The target is the pectinesterase inhibitor of Actinidia deliciosa.

Target sequence: ENHLISEICPKTRNPSLCLQALESDPRSASKDLKGLGQFSIDIAQASAKQTSKIIASLTNQATDPKLKGRYETCSENYADAIDSLGQAKQFLTSGDYNSLNIYASAAFDGAGTCEDSFEGPPNIPTQLHQADLKLEDLCDIVLVISNLLPGS

Starting minibinder sequence: SEDEEEAREELRAFIRRAKELKERAIKYKMSAEDFVINLASDYRGASRLRRLLEEGLSEEEREEILERIREEAKKLVEEVKEAQ

In silico complex, binder last:
């Protein structure tokens, strides 16, 4: 049992998802806060990469130019989110926890920007909506951890 | 015009996201300087708004929307500073 996980997850937007994510690897029981941070970034980045594939598939199916434009916005923002999470991991490793916070927040916002591009019909597909929420919730885990890390 | 109306819809969405970002900046104790970095990144991600500002509007329409962006950004930065 890792008491750090019980400190982190109640502070997040989705404590149930946080527990599922952080406990998905039994080695989390022995991770320190920095290790949990690295793991949470990896999970968020993997989720963003999966969503990028969903967006590509949706783009290929779409014939409505308005819908294609929205998927283009989503694709660009998810690419940026993936890059931001890669940068966040580097900053976590180097101990620059302020930058970790900035880049995790940027990844969070990439999902939000995709979501918000669907103002008005045609509506966001349920699959993409759920993916946007998941990335936001996963990035929130990283943000909580960034605030618990000493110094910054 | 339709481009102007679309740009105003995109502006409202951007402002909504910027307000949400401000709330997170306060929650996670982000400095105002770091908030500005995130806000700039958020604007970069608003690709349709940026395209409309670059190619879709009269000079007067474009400047009006840019001024609203500047005004809202300034307000949000001050709110982050006051929360410090």
């Amino acid at each position: 049992e890792n008491h750090l996980i019980s400190e982190i997850c109640p502070k997040t937007r989705n404590p149930s998802l946080c527990l599922q994510a952080l406990e998905s690897d039994p080695r989390s029981a022995s991770k320190d806060l920095k290790g949990l941070g690295q793991f949470s970034i990896d999970i968020a980045q993997a989720s963003a990469k999966q969503t990028s594939k969903i967006i590509a598939s949706l783009t290929n199916q779409a014939t409505d130019p308005k819908l294609k434009g929205r998927y283009e916005t989503c694709s660009e923002n998810y690419a940026d989110a993936i890059d931001s999470l890669g940068q966040a991991k580097q900053f976590l490793t180097s101990g620059d926890y302020n930058s970790l916070n900035i880049y995790a927040s940027a990844a969070f916002d990439g999902a939000g920007t995709c979501e918000d591009s669907f103002e008005g019909p045609p509506n966001i597909p349920t699959q993409l909506h759920q993916a946007d929420l998941k990335l936001e919730d996963l990035c929130d885990i990283v943000l909580v951890i960034s605030n618990l890390l000493p110094g910054s | 015009s339709e481009d102007e109306e679309e740009a105003r819809e995109e502006l409202r969405a951007f402002i909504r996201r910027a307000k949400e970002l401000k709330e997170r900046a306060i929650k996670y104790k982000m400095s105002a300087e770091d908030f500005v970095i995130n806000l700039a990144s958020d604007y970069r991600g608003a690709s349709r708004l940026r395209r409309l500002l670059e190619e879709g509007l009269s000079e007067e329409e474009r400047e009006e929307i840019l001024e609203r962006i500047r005004e809202e950004a300034k307000k949000l930065v001050e709110e982050v500073k006051e929360a410090q």

All structures and effects on binding described here are computational predictions, and none is measured.

Trial 1 makes G45H in helix 2 of the binder, where the glycine backbone hydrogen-bonds to target N77. With this substitution, predicted binding stays about the same. The histidine lies against target N77 and D80 and hydrogen-bonds to D80, while binder N38 and D42 lose hydrogen bonds to target S105 and T113. The gains and losses may cancel, and G45 is retained.

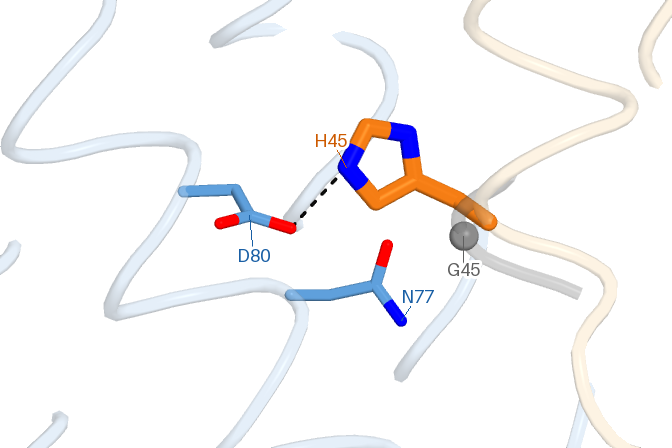
G45H beside target N77 and D80, with the old side chain in gray, the new one in orange and target residues in blue. Only one of the repeated predictions is pictured each time, with dashes for its possible hydrogen bonds; some don't hold up in repeat predictions, and the text doesn't count them.

Trial 2 makes M30I in a binder loop, where the methionine rests on target N101. Predicted affinity is compromised. The isoleucine still meets N101, but binder R17 and I37 lose their packing against target D116 and I102. A side chain branched close to the backbone may fit this loop less well and shift the neighboring helices. M30 stays.

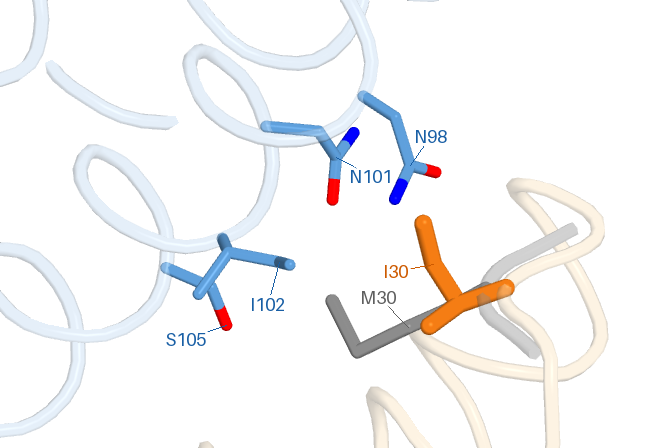
M30I with target N98, N101, I102 and S105.

Trial 3 makes Y28N in binder helix 1. The tyrosine packs against target L143, V144 and N147, hydrogen-bonds to D140, and bonds through its backbone to N101 and N147. In this variant, modelled recognition of the target is far poorer than in the starting design. The binder can no longer be placed reliably, plausibly because a small polar amide cannot cover the nonpolar patch beneath the ring. Y28 is kept.

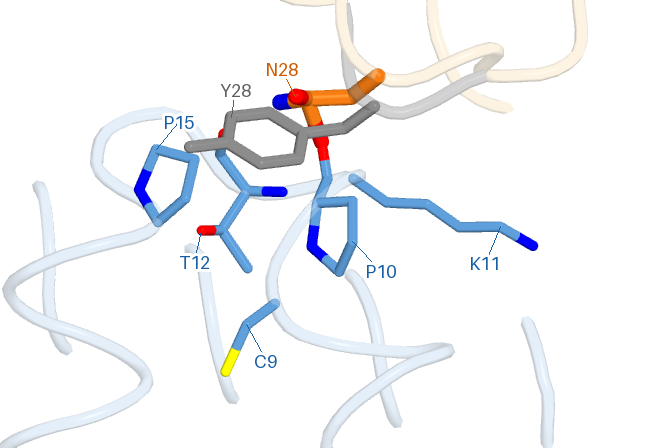
Y28N, with the previous binder superimposed on the new pose, near target C9, P10, K11, T12 and P15.

Trial 4 makes A13K in binder helix 1, where the alanine only grazes target D116 and E119. With lysine here, predicted binding goes up. The longer side chain packs against E119, and its positive charge probably suits this acidic part of the target, although no salt bridge forms. A13K is carried forward in the best design so far.

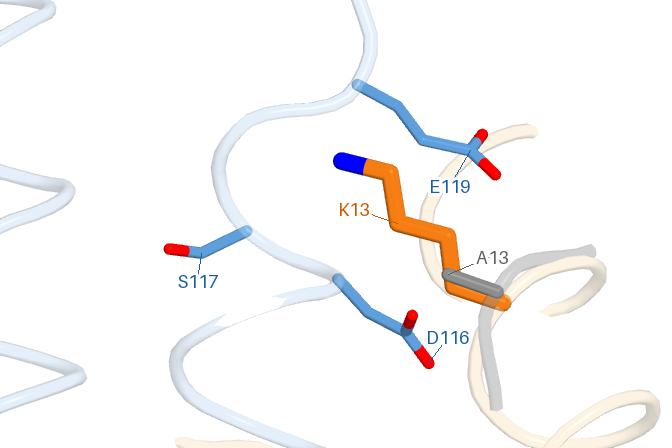
A13K with target D116, S117 and E119.

Trial 5 combines S41L and R44K in binder helix 2. The serine makes marginal contact with target A106, and the arginine has no consistent partner. Computed affinity is improved. The leucine packs against target Y103 and A106, and the lysine forms a salt bridge with target D80. Either added nonpolar burial or the charge pair could be responsible, and the trial does not separate them. Both substitutions are carried forward.

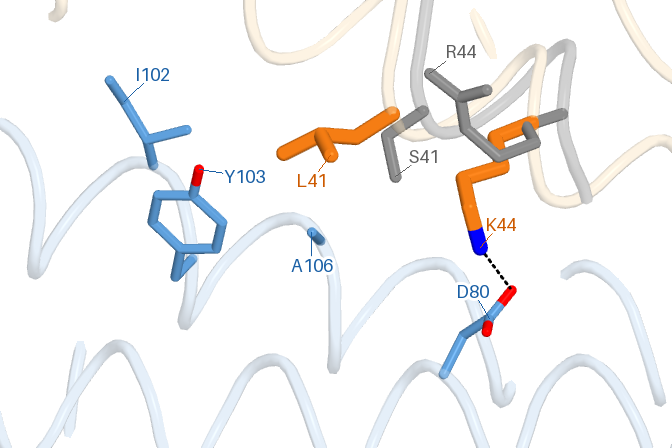
S41L and R44K with target D80, I102, Y103 and A106.

Trial 6 makes R24D in binder helix 1. The arginine hydrogen-bonds to target S105, lies against F108 and forms a salt bridge with D109. Predicted recognition is far poorer than in the best design so far, and no reliable binding pose emerges. Aspartate is probably too short to reach F108, and it would bring a negative charge toward D109. R24 is retained.

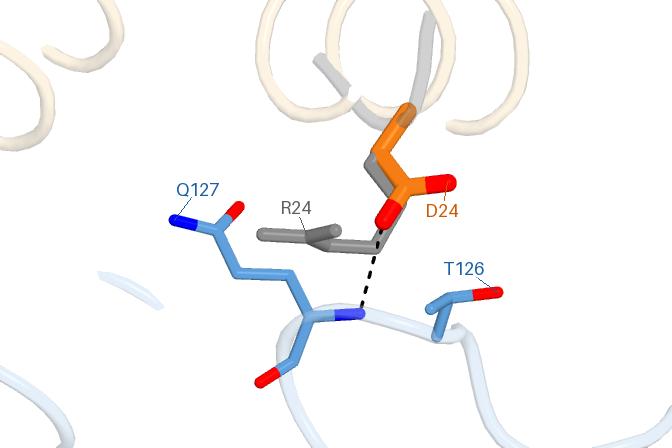
R24D, with the previous binder superimposed on the new pose, near target T126 and Q127.

Trial 7 makes Y28L, replacing the binder ring that covers target L143, V144 and N147. With this substitution, predicted binding drops sharply. The leucine packs only against L143, and the position loses its hydrogen bonds to target N101, D140 and N147. Binder M30 also loses contact with target N101. Hydrophobic character alone seems insufficient without the reach and flat surface of the ring, and the tyrosine stays.

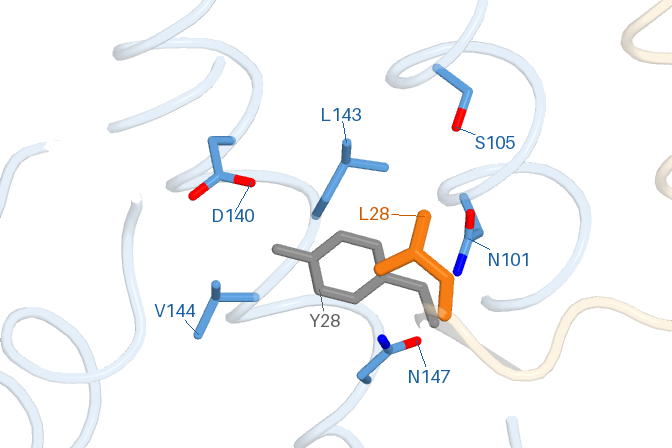
Y28L with target N101, S105, D140, L143, V144 and N147.

Trial 8 makes D34N in binder helix 2, where the aspartate sits against target I102. Predicted affinity is essentially unaltered. Asparagine, nearly identical in shape but neutral, keeps the same contact, which suggests that the negative charge contributes little here. The substitution is not carried forward.

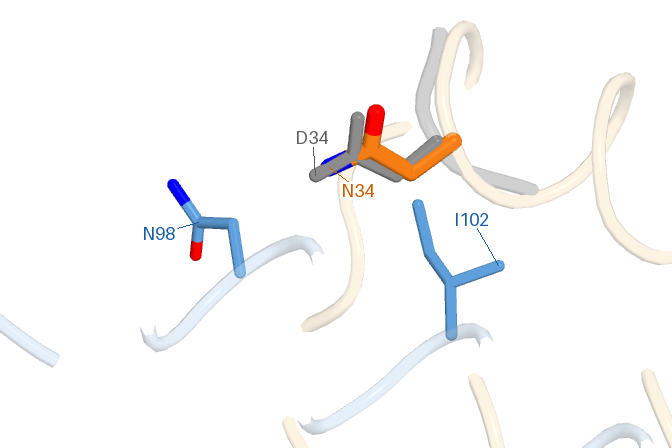
D34N with target N98 and I102.

Trial 9 makes D34M at the same binder position beside target I102. In this variant, modelled recognition is about equal to that of the best design so far. The methionine reaches target N98 and N101 as well as I102, but binder M30 loses its own contact with I102. The two methionines may compete for the same surface, leaving no net gain. D34 stays.

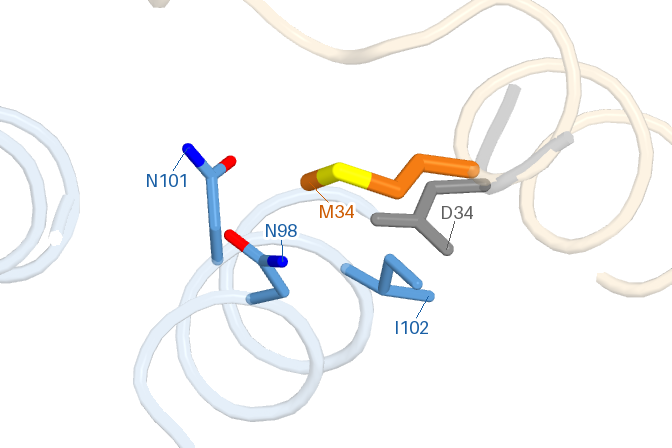
D34M with target N98, N101 and I102.

Trial 10 makes I37V in binder helix 2, shortening another side chain that rests on target I102. With valine here, expected binding stays put. The smaller residue still reaches I102, so the extra methyl group of isoleucine appears dispensable. The best design so far keeps I37.

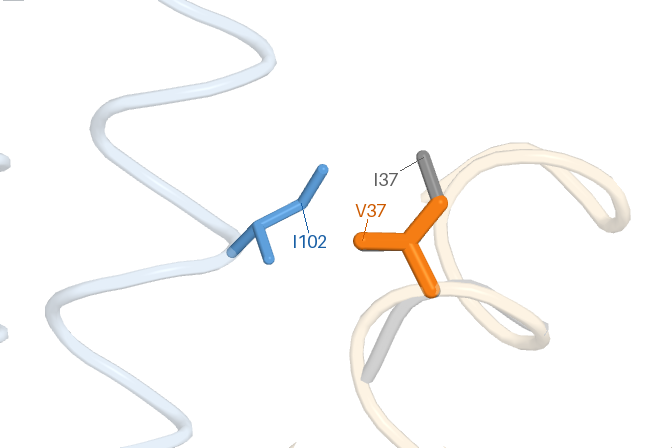
I37V with target I102.

Trial 11 combines K27T in binder helix 1 with D34K in helix 2. K27 only brushes target N147, while D34 packs against target I102. Predicted affinity is severely compromised. The threonine has no stable contact, and the new lysine forms a salt bridge with target D96 and a hydrogen bond with S99 in place of the I102 contact. Binder R24 also comes away from target F108. The new pairing may draw the binder out of register, but neither substitution can be blamed alone, and neither is kept.

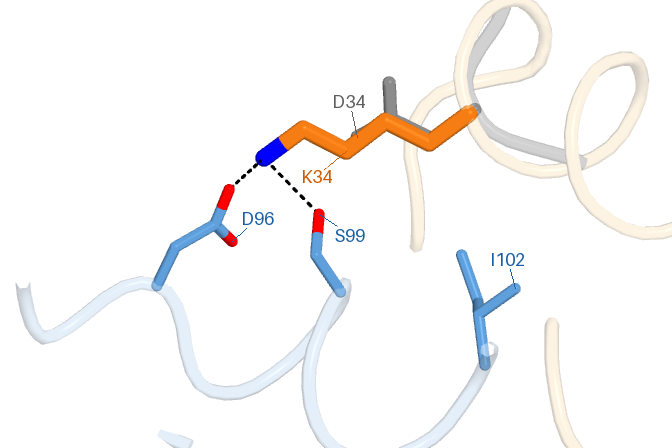
D34K, with the previous binder superimposed on the new pose, near target D96, S99 and I102.

Trial 12 makes Y28M, removing the binder tyrosine that spans target D140, L143, V144 and N147. Computed recognition is far poorer than in the best design so far. The methionine only skims target N101, L143 and N147 and makes none of the tyrosine's hydrogen bonds. As with asparagine and leucine, the likely problem is the loss of a broad, rigid ring that fills this site. Y28 is retained.

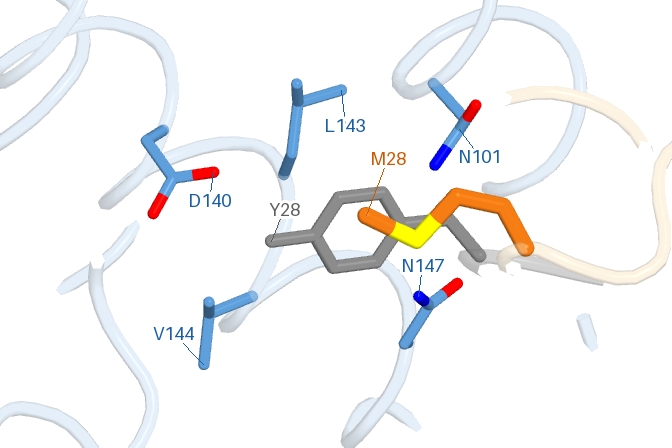
Y28M with target N101, D140, L143, V144 and N147.

Trial 13 makes R24V at the binder arginine that engages target S105, F108 and D109. With this substitution, predicted binding falls steeply, and the placement of the binder becomes uncertain. Because valine is uncharged, repulsion alone cannot account for both results at this position. The site probably needs the length of arginine, its positive charge or both, and R24 stays.

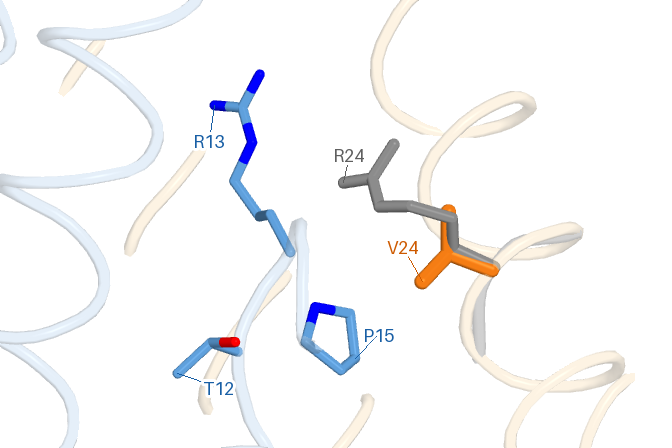
R24V, with the previous binder superimposed on the new pose, near target T12, R13 and P15.

Trial 14 makes K13R in binder helix 1, where the lysine lies against target E119. Predicted affinity is slightly compromised. The arginine packs against target D116 and E119, hydrogen-bonds to the D116 backbone and forms a salt bridge with E119. Binder R17, however, loses its packing against target D109 and its bond to the G112 backbone, which may outweigh the local gains. K13 is kept.

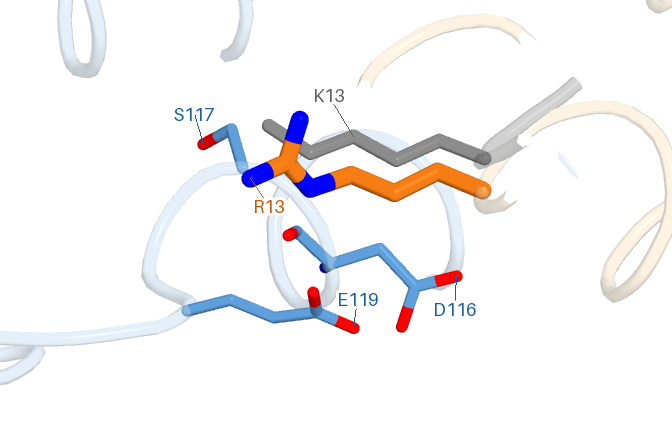
K13R with target D116, S117 and E119.

Trial 15 makes R17K in binder helix 1. The arginine forms salt bridges with target D109 and D116, packs against D109 and G112, and hydrogen-bonds to the G112 backbone. In this variant, modelled recognition is poorer than in the best design so far. The lysine engages target D109, G112 and T113 but no longer pairs with D116. Its single amino group probably cannot span both carboxylates as the broader guanidinium group does, and R17 stays.

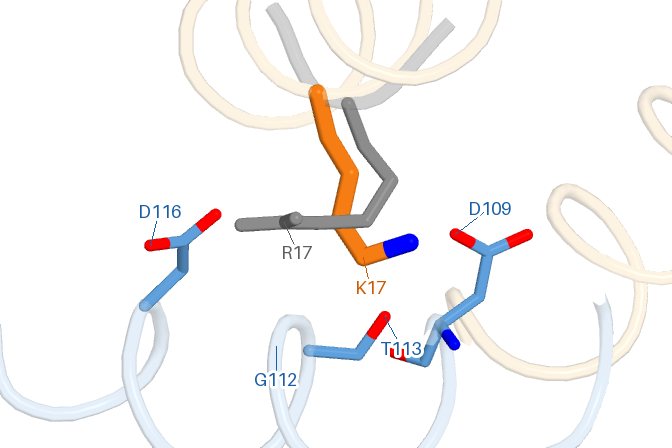
R17K with target D109, G112, T113 and D116.

Trial 16 combines L21N in binder helix 1 with M30Y in the loop. The leucine lightly contacts target S105 and D109, and the methionine packs against target N101 and I102. With both substitutions, predicted binding is about unchanged. The asparagine remains peripheral, while the new tyrosine keeps the packing and adds hydrogen bonds to N101 and I102. Binder Y28 loses its hydrogen bonds to target N101 and D140, so one set of bonds may simply replace another. Neither substitution is carried forward.

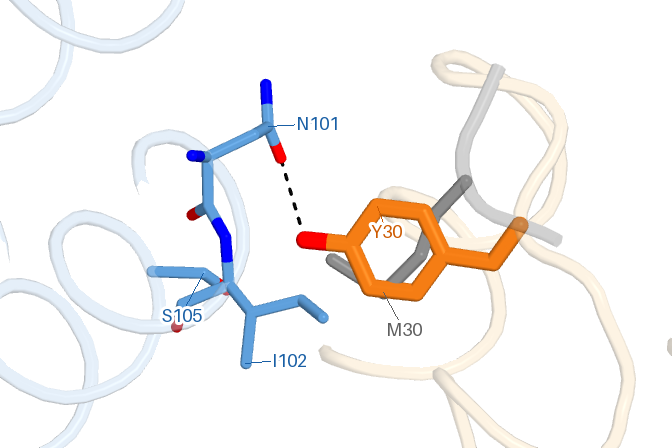
M30Y with target N101, I102 and S105.

Trial 17 makes N38A in binder helix 2, where the asparagine packs against target I102 and hydrogen-bonds to its backbone. Predicted affinity is improved. The alanine scarcely reaches I102, so the contacts do not explain the gain. Alanine may stabilize the helix or avoid the cost of burying a polar amide. N38A is kept.

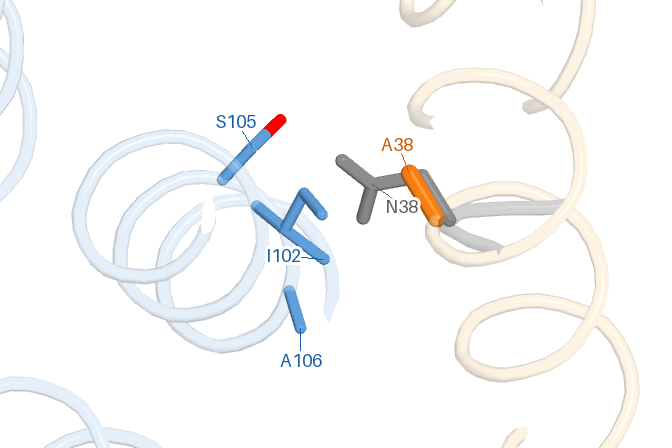
N38A with target I102, S105 and A106.

The best design overall carries A13K, N38A, S41L and R44K. Its interface is modelled with confidence, and it is predicted to bind far better than the starting design.

Final sequence: SEDEEEAREELRKFIRRAKELKERAIKYKMSAEDFVIALALDYKGASRLRRLLEEGLSEEEREEILERIREEAKKLVEEVKEAQ

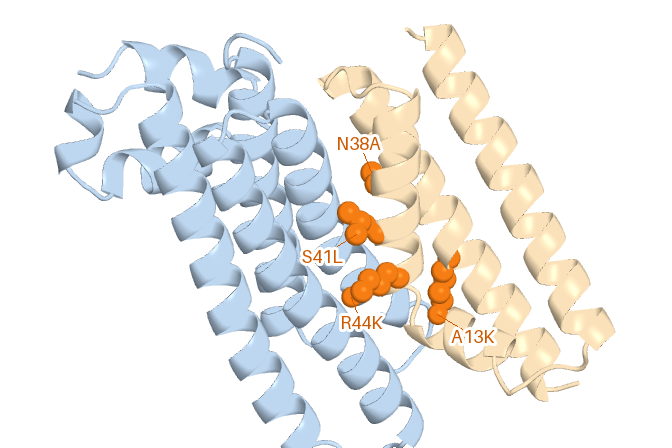
The final complex, with the target in pale blue, the binder in pale orange and side chains that differ from the start as orange spheres.

The predictions favor a binder anchored by three residues of helix 1. Y28 supplies an aromatic ring for the target patch at L143, V144 and N147. R24 supplies a long, positive side chain for target F108 and D109, and R17 links target D109 and D116. Further along this acidic surface, binder R16 pairs with target D116 and E119, and binder position 13 does best with lysine, narrowly ahead of arginine. On helix 2, the favored residues are a small alanine at 38 and, tested only together, leucine at 41 against target Y103 and A106 with lysine at 44 opposite target D80.

The region around target I102 is more tolerant, accepting asparagine or methionine at binder position 34 and valine at 37. The predictions argue against smaller, nonaromatic residues at binder position 28, short side chains at 24, lysine at 17, isoleucine at 30, and K27T combined with D34K. They also give little reason to add contacts at one position when its neighbors lose theirs.